A glutamate on a loop of the target, with a leucine close by, is the landmark of this site. The target is a Roadblock/LC7 domain-containing protein from a Candidatus Lokiarchaeota archaeon, and the binder is a nanobody. All structures and outcomes here are computed, with effects on binding inferred from modelled complexes and their scores.

Target: MRIINFNVNEVQRGMNDIVENSDICGSILCSQEGLIIVDTFGYDSIYNTETISAMSASMIHEHNYGFIPPEEIILIYNNEKIVIRNIFLEEKDQEFLLISIIPINMRYFKRKVNKLEKIIKDNL

Starting nanobody: QVQLVESGGGLVQAGGSLRLSCAASGFTISGALLAWYRQAPGKEREWVAAIYPDNDPTKYADSVKGRFTISRDNAKNTVYLQMNSLKPEDTAVYYCYVLGNNIYWGQGTQVTVSA

A model of the two together, with the target as the first chain:
Amino acid sequence: MRIINFNVNEVQRGMNDIVENSDICGSILCSQEGLIIVDTFGYDSIYNTETISAMSASMIHEHNYGFIPPEEIILIYNNEKIVIRNIFLEEKDQEFLLISIIPINMRYFKRKVNKLEKIIKDNL
Amino acid sequence: QVQLVESGGGLVQAGGSLRLSCAASGFTISGALLAWYRQAPGKEREWVAAIYPDNDPTKYADSVKGRFTISRDNAKNTVYLQMNSLKPEDTAVYYCYVLGNNIYWGQGTQVTVSA
Repeated sequence: MRIINFNVNEVQRGMNDIVENSDICGSILCSQEGLIIVDTFGYDSIYNTETISAMSASMIHEHNYGFIPPEEIILIYNNEKIVIRNIFLEEKDQEFLLISIIPINMRYFKRKVNKLEKIIKDNL
Repeated sequence: QVQLVESGGGLVQAGGSLRLSCAASGFTISGALLAWYRQAPGKEREWVAAIYPDNDPTKYADSVKGRFTISRDNAKNTVYLQMNSLKPEDTAVYYCYVLGNNIYWGQGTQVTVSA
């Protein structure tokens, strides 16, 4: 029998590694209510991750199509994108948000966001 | 058998204090993210306080900062929420949340703060 192991520290390390080996500015894993679980930004970051996670949770809830929440929201600014991905863990019947801040000129950013999602799903 | 059992809820006057406990059995809280959520009547559930693995950093919702303190006792496999300077708007059912080898929720304990 395989026991599904969750380790917040393993998710933290895996997400840090992907961010550090990419042009992604940083990523946040939070609950659907905006509780930060993993944060890859440094303590001296210009980003207010609590504000970003709360805003992202609010946006997912406000933009349902019928009763169907969006799978992904992309906010595009002059210099960066904020990519908000709704991650559903079927085995736990739980939703999480993966929020990534991505430079506007980064190519193939969805591949990197997919790698972040895989780390989360493999470890939650 | 896995269980989370909350206790310490009740009725209290505004300005008073309560200490909630959440005892885990069937798994260990060491290495887990622990949190308290609350849900008031007619409102959506919201997180209140969290304590993280790896040196136990804490976070609090703005509405409770300075008044509430989350802590854990790994030897007793228990997480606590000390609630001071309680306000009527703190009235809610409080739920223990554990993100460990799985996701676990308690059944909730009622906190009622009278004016």

Numbering runs sequentially along each chain and follows no antibody scheme. The nanobody's framework meets target Glu33 through Tyr37, Arg45 and Trp47, while its binding loops (CDRs) cover a hydrophobic patch around target Val8, Leu35 and Ile37. Each trial alters the reference, the best nanobody so far.

## Trial 1: positions 50 and 99

Ala50→Pro in CDR2 and Leu99→Pro in CDR3 are together predicted to destabilize the complex severely. Ala50 rests against target Leu35, and Leu99 against target Val8 and Ile37, but the variant has no reliable placement. Proline removes a backbone hydrogen-bond donor and could distort either segment.

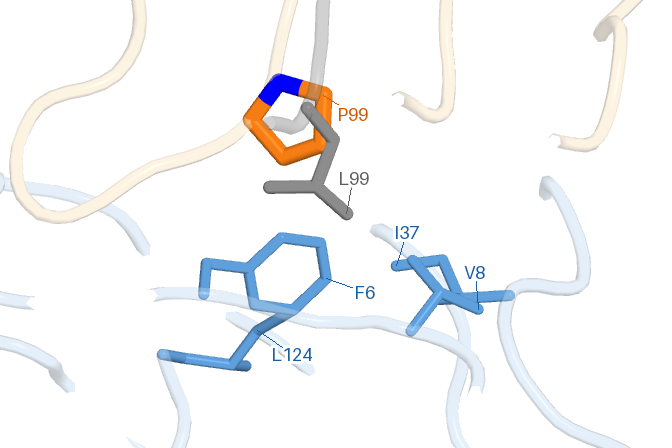
Leu99→Pro overlaid on the reference pose near target Val8 and Ile37, with the old side chain gray, the new one orange and target residues blue. Here and below, any dashes link polar atoms that lie close in one sampled model; the description keeps to bonds found in a majority of the models.

## Trial 2: positions 53 and 59

With Pro53→Arg and Lys59→Glu in CDR2, the nanobody is far less likely to bind, by the model, and its position becomes uncertain. Arginine brings charge to a nonpolar contact with target Val8, while glutamate could turn the salt bridge with target Glu50 into repulsion.

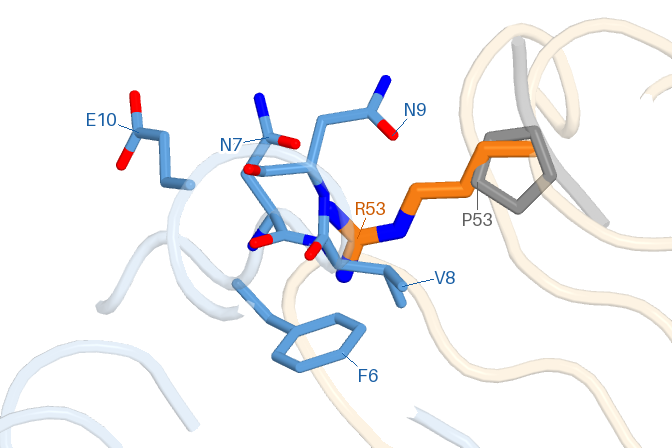
Pro53→Arg overlaid on the reference pose near target Asn7, Val8 and Asn9.

## Trial 3: positions 99 and 103

The CDR3 pair Leu99→Ile and Ile103→Val is superior by the score and becomes the reference. Ile99 keeps target Val8 and Ile37, whereas the shorter Val103 retains target Gln94 but loses Lys92 and Phe96. Framework Tyr97 newly meets target Leu35. A better fit of branched isoleucine is plausible, though neither substitution is tested alone.

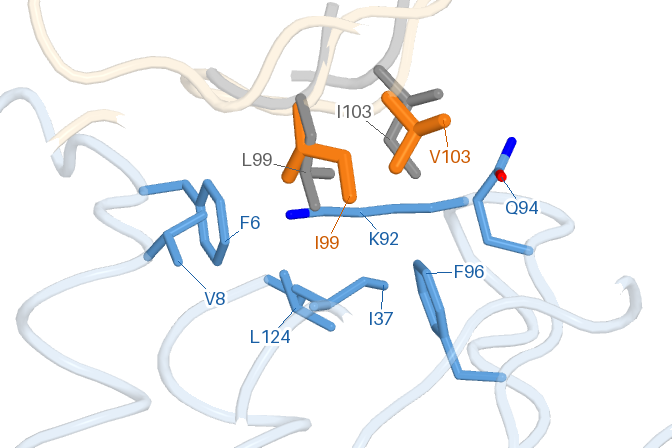
Leu99→Ile and Ile103→Val with target Val8, Ile37, Lys92, Gln94 and Phe96.

## Trial 4: positions 35 and 53

Ala35→Tyr in CDR1 with Pro53→Gln in CDR2 is much inferior by the score, yielding no dependable complex. Ala35 only grazes target Leu35, yet may leave too little room for a ring. Glutamine meanwhile gives up proline's rigidity beside target Val8 and Asn9.

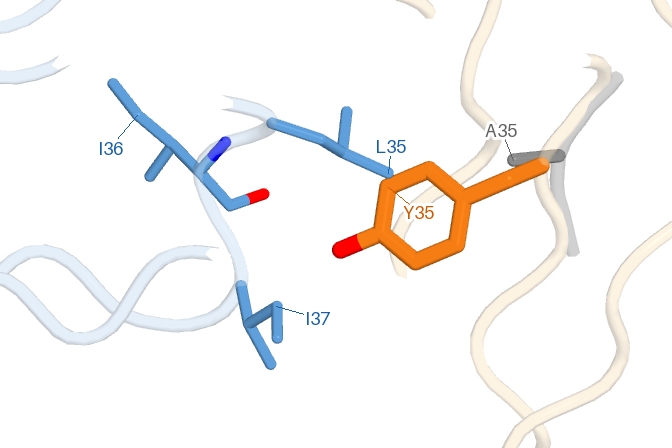
Ala35→Tyr overlaid on the reference pose near target Leu35, Ile36 and Ile37.

## Trial 5: positions 102 and 103

Asn102→Gly and Val103→Leu in CDR3 make binding far less likely, by the model. The original residues lie against target Lys92 and Gln94 respectively, and the variant's pose is uncertain. Glycine may loosen the loop, or leucine's different branching may fit poorly.

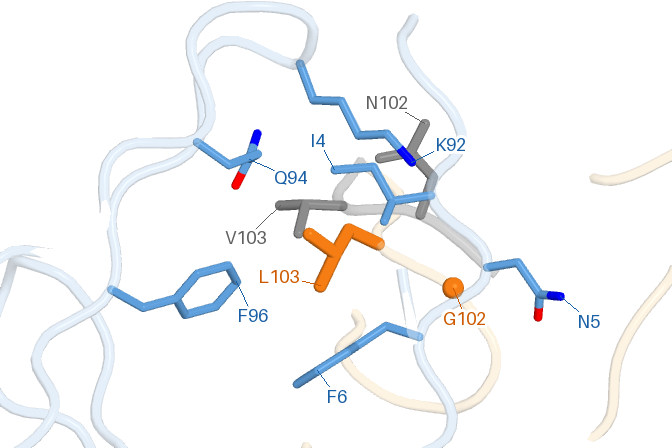
Val103→Leu and Asn102→Gly with target Lys92, Gln94 and Phe96.

## Trial 6: positions 52 and 101

Tyr52→Leu in CDR2 plus Asn101→Val in CDR3 is predicted to destabilize the complex greatly, leaving no trustworthy pose. Tyr52 lies against target Ile36 and hydrogen-bonds to its backbone, a bond no leucine side chain can make. Valine also removes a polar group near target Asn5.

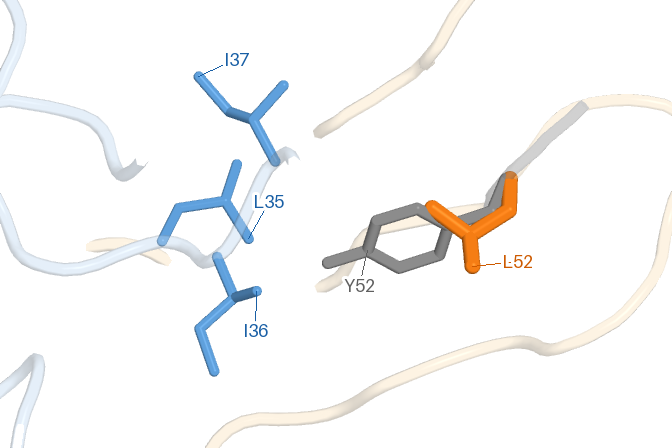
Tyr52→Leu overlaid on the reference pose near target Leu35, Ile36 and Ile37.

## Trial 7: positions 33 and 54

Combining Leu33→Arg in CDR1 with Asp54→Gln in CDR2 gives a far inferior design by the score, with no settled placement. Asp54 has no lasting target contact, so suspicion falls on arginine, which puts a charge where leucine covers target Ile37.

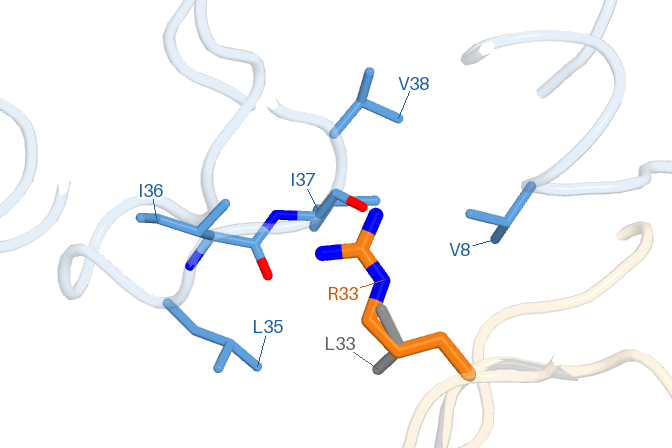
Leu33→Arg overlaid on the reference pose near target Val8, Leu35 and Ile37.

## Trial 8: positions 33 and 101

After Leu33→Val in CDR1 and Asn101→Arg in CDR3, binding is much less likely, by the model, and no clear pose emerges. Valine may be too short to cover target Ile37. Arginine adds bulk and like charge where Asn101 brushes target Lys92.

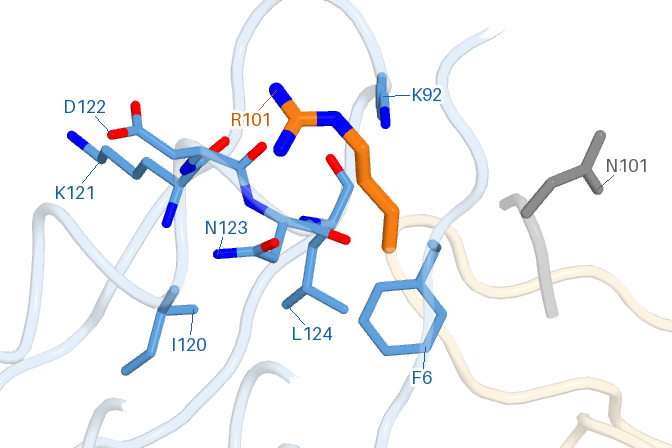
Asn101→Arg overlaid on the reference pose near target Phe6, Lys92 and Leu124.

## Trial 9: positions 52 and 100

Tyr52→Lys in CDR2 and Gly100→Asp in CDR3 are predicted to destabilize the complex sharply. The model cannot place this variant with confidence. Flexible lysine is probably a poor replacement for the ring against target Ile36, and aspartate adds charge where glycine skims target Phe6 and Asn7.

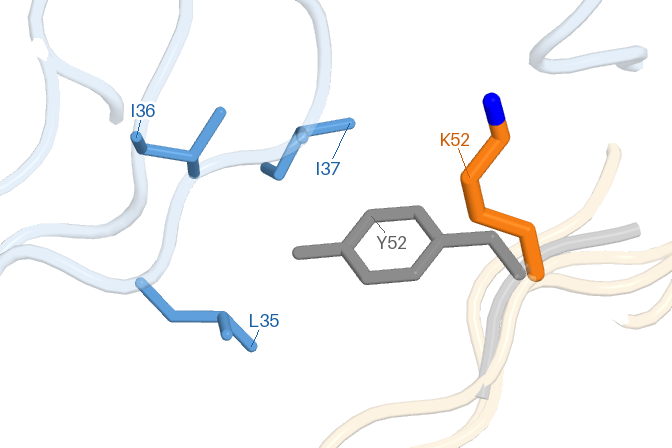
Tyr52→Lys overlaid on the reference pose near target Leu35, Ile36 and Ile37.

## Trial 10: positions 52 and 103

Tyr52→Trp in CDR2 with Val103→Ile in CDR3 proves far inferior by the score, and the pose is unreliable. The starting design accommodates Ile103, so tryptophan is the likelier cause. Though aromatic, it is larger and lacks the hydroxyl that presumably bonds to the backbone of target Ile36.

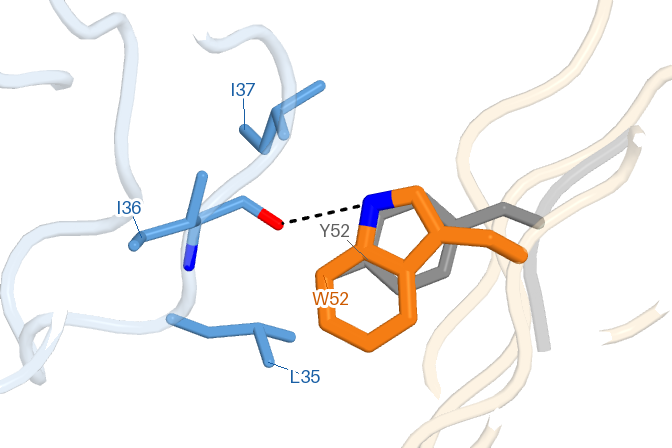
Tyr52→Trp with target Leu35, Ile36 and Ile37.

## Trial 11: positions 34 and 103

Leu34→Ala in CDR1 with Val103→Ile in CDR3 is predicted to stabilize the complex, and both enter the reference. Isoleucine keeps target Gln94 and regains Lys92 and Phe96, suggesting that its extra carbon fills useful space. Neither residue at position 34 engages the target, so any contribution there is probably indirect.

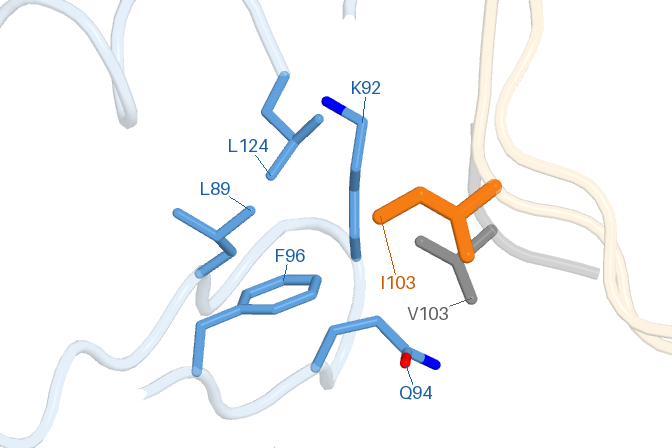
Val103→Ile with target Lys92, Gln94 and Phe96.

## Trial 12: positions 53 and 100

Pro53→Phe in CDR2 and Gly100→Ile in CDR3 leave the nanobody far less likely to bind, by the model. Phe53 keeps the contact with target Val8, and Ile100 forms a backbone hydrogen bond to that residue, but the pose shifts. Asn101 loses its backbone hydrogen bond with target Asn7, and Ile103 leaves target Lys92 and Gln94. New contacts with target Met1, Ile3 and Glu50 apparently do not compensate.

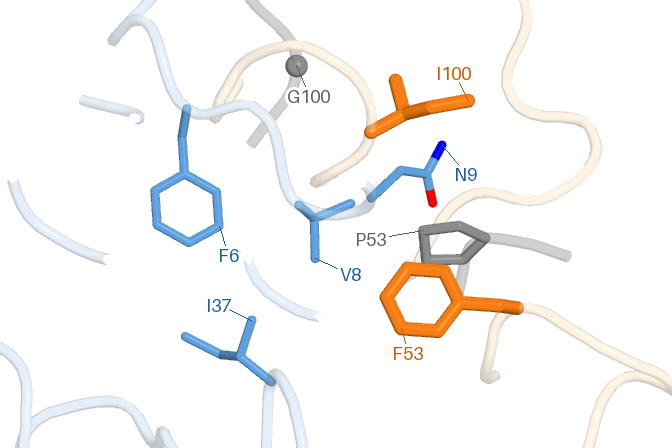
Gly100→Ile and Pro53→Phe with target Phe6, Val8, Asn9 and Ile37.

## Trial 13: positions 31 and 35

The CDR1 pair Gly31→Phe and Ala35→Asp is much inferior by the score and lacks a credible pose. Gly31 makes no steady contact, but its flexibility may matter to the loop. Aspartate would put a charge beside hydrophobic target Leu35.

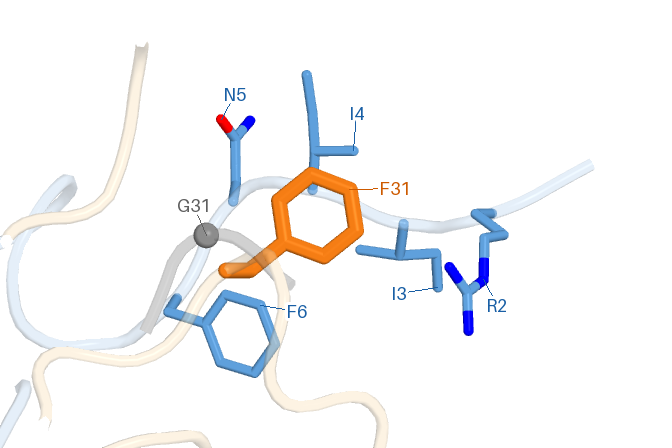
Gly31→Phe overlaid on the reference pose near target Ile4, Asn5 and Phe6.

## Trial 14: positions 33 and 52

Leu33→Lys in CDR1 and Tyr52→Leu in CDR2 are predicted to destabilize the complex heavily, with no convincing placement. Lysine brings charge to target Ile37, and leucine forfeits the hydrogen bond to target Ile36. Either could disrupt this largely nonpolar patch.

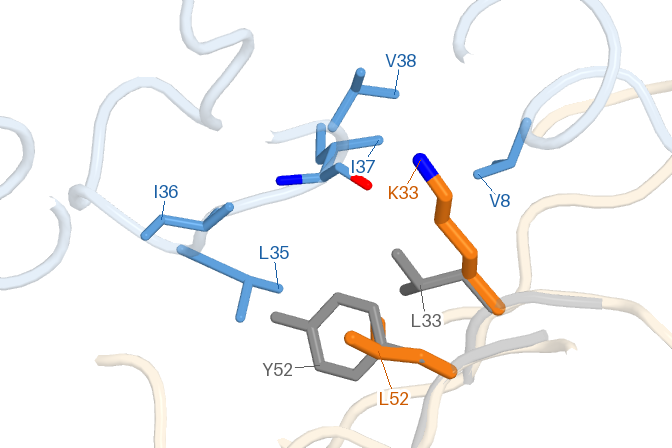
Leu33→Lys and Tyr52→Leu overlaid on the reference pose near target Ile36 and Ile37.

## Trial 15: positions 59 and 100

Lys59→Thr in CDR2 with Gly100→Leu in CDR3 is inferior by the score. The salt bridge to target Glu50 becomes a hydrogen bond, and Leu100 bonds backbone to backbone with target Val8. The pose shifts, bringing Arg45 near the like charge of target Arg2, while Asn101 and Ile103 lose the same contacts as in trial 12. The repetition suggests that bulk at position 100 displaces CDR3.

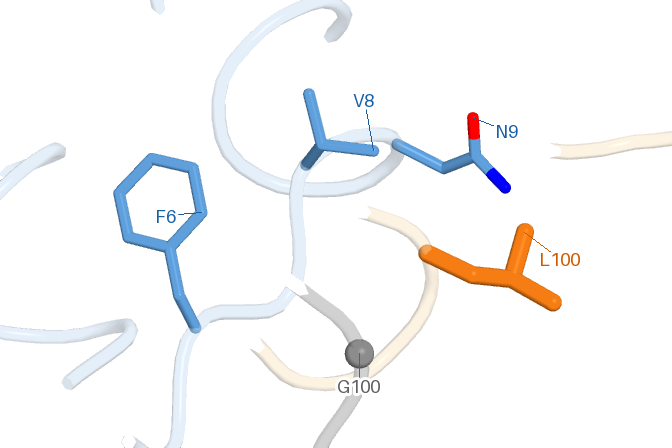
Gly100→Leu with target Phe6, Val8 and Asn9.

## Trial 16: positions 30 and 53

With Ser30→Asn in CDR1 and Pro53→Asn in CDR2, binding is far less likely, by the model, and the pose is undetermined. Ser30 has no regular partner, whereas Pro53 sits against target Val8. Every proline replacement tried accompanies a large decline, hinting that its compact, rigid ring matters, though none is tested alone.

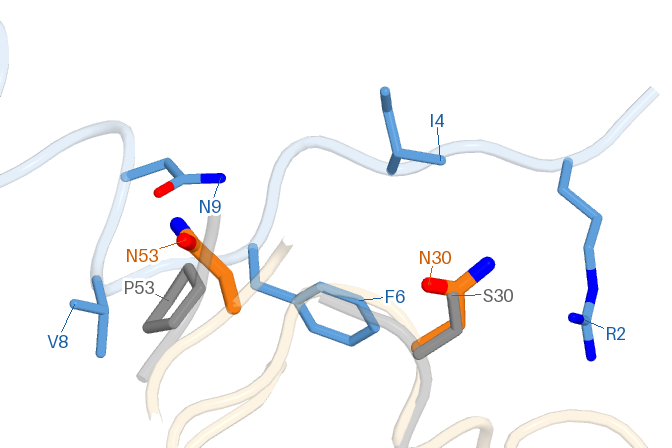
Pro53→Asn and Ser30→Asn overlaid on the reference pose near target Ile4, Val8 and Asn9.

## Trial 17: positions 29 and 100

Ile29→Val in CDR1 with Gly100→Ser in CDR3 is about level by the score, so the reference stands. Position 29 stays clear of the target. Ser100 turns a faint contact with target Asn7 into a backbone hydrogen bond, so a small side chain seems tolerated here.

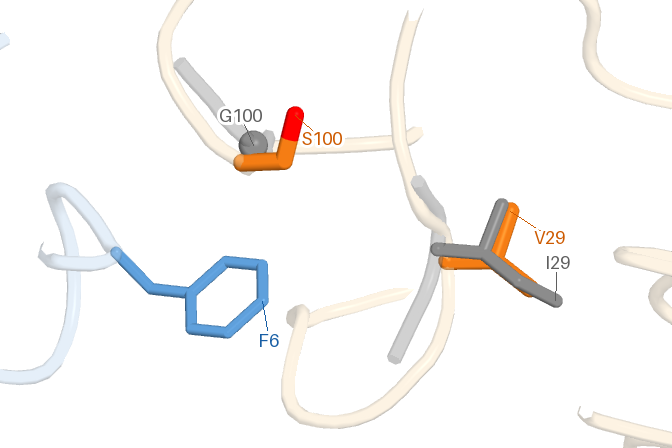
Gly100→Ser and Ile29→Val with target Phe6.

## Trial 18: positions 31 and 102

Gly31→Arg in CDR1 and Asn102→Ser in CDR3 are predicted to destabilize the complex substantially. Arg31 gains a glancing contact with target Asn9, and position 102 trades light contact with target Asn7 for Phe6 while staying near Lys92. These small changes do not explain the decline.

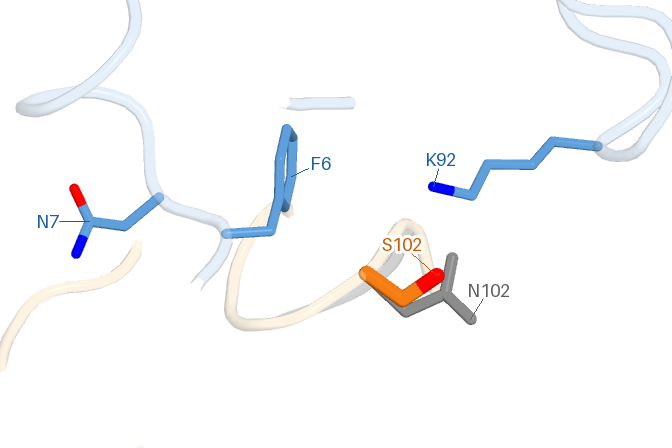
Asn102→Ser with target Phe6, Asn7 and Lys92.

## Trial 19: positions 30 and 104

Ser30→Tyr in CDR1 with Tyr104→Ser in CDR3 makes binding more likely, by the model, and both are kept. Where serine had no steady partner, Tyr30 lies against target Ile4 and forms backbone hydrogen bonds with target Asn5. Ala32 also gains contact with target Asn5, and Ala50 with target Leu35. Position 104 remains unengaged, so Tyr30 is the likelier contributor.

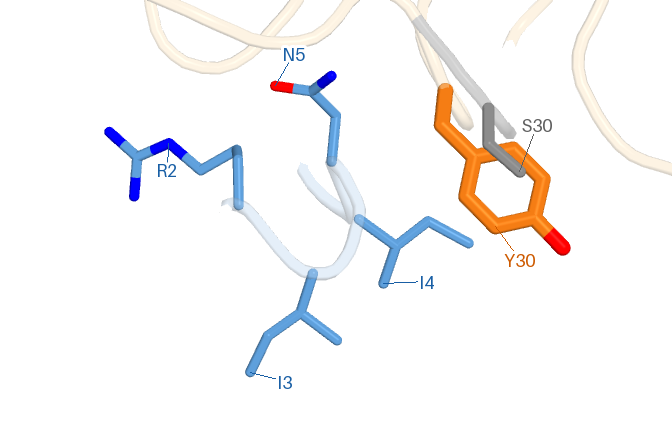
Ser30→Tyr with target Arg2, Ile3, Ile4 and Asn5.

## What the target wants

The best design comes from trial 19 and carries Ser30→Tyr, Leu34→Ala, Leu99→Ile and Tyr104→Ser, with position 103 back at isoleucine. It is far superior to the start by the score, and its interface is confidently predicted.

Final nanobody: QVQLVESGGGLVQAGGSLRLSCAASGFTIYGALAAWYRQAPGKEREWVAAIYPDNDPTKYADSVKGRFTISRDNAKNTVYLQMNSLKPEDTAVYYCYVIGNNISWGQGTQVTVSA

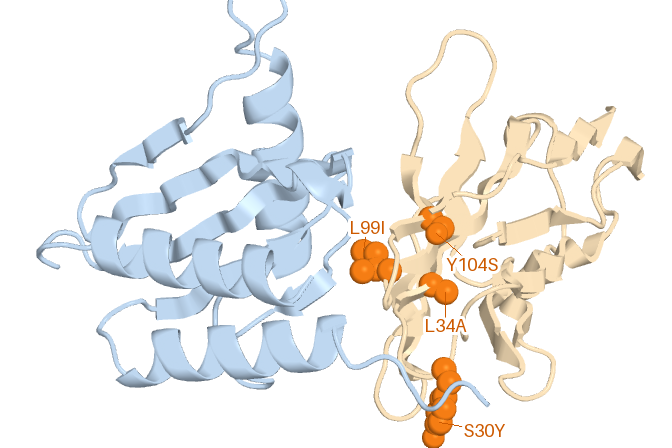
The final complex, with the target pale blue, the nanobody pale orange and side chains that differ from the start as orange spheres.

The predictions favor a closely fitted hydrophobic centre: Leu33 and Ile99 against target Ile37, Pro53 against target Val8, and small alanines at 35 and 50 beside target Leu35. Ile99 also reaches target Phe96 and Leu124, and Ile103 covers target Lys92, Gln94 and Phe96. Tyr52 supplies both a ring and a hydrogen bond at target Ile36.

Around this centre, the favored design has polar anchors. Tyr37 and Arg45, supported by Trp47, hold target Glu33, although these framework positions are never varied, and Lys59 pairs with target Glu50. Thr28, Tyr30 and Asn101 hydrogen-bond to the target's N-terminal loop around Asn5, with Tyr30 also covering target Ile4.

The predictions argue against charge in the hydrophobic patch, prolines at 50 and 99, replacing Tyr52 or Pro53, and bulky residues in place of Gly31 or Gly100. Because the substitutions come in pairs, these cautions are firmest where different pairs agree.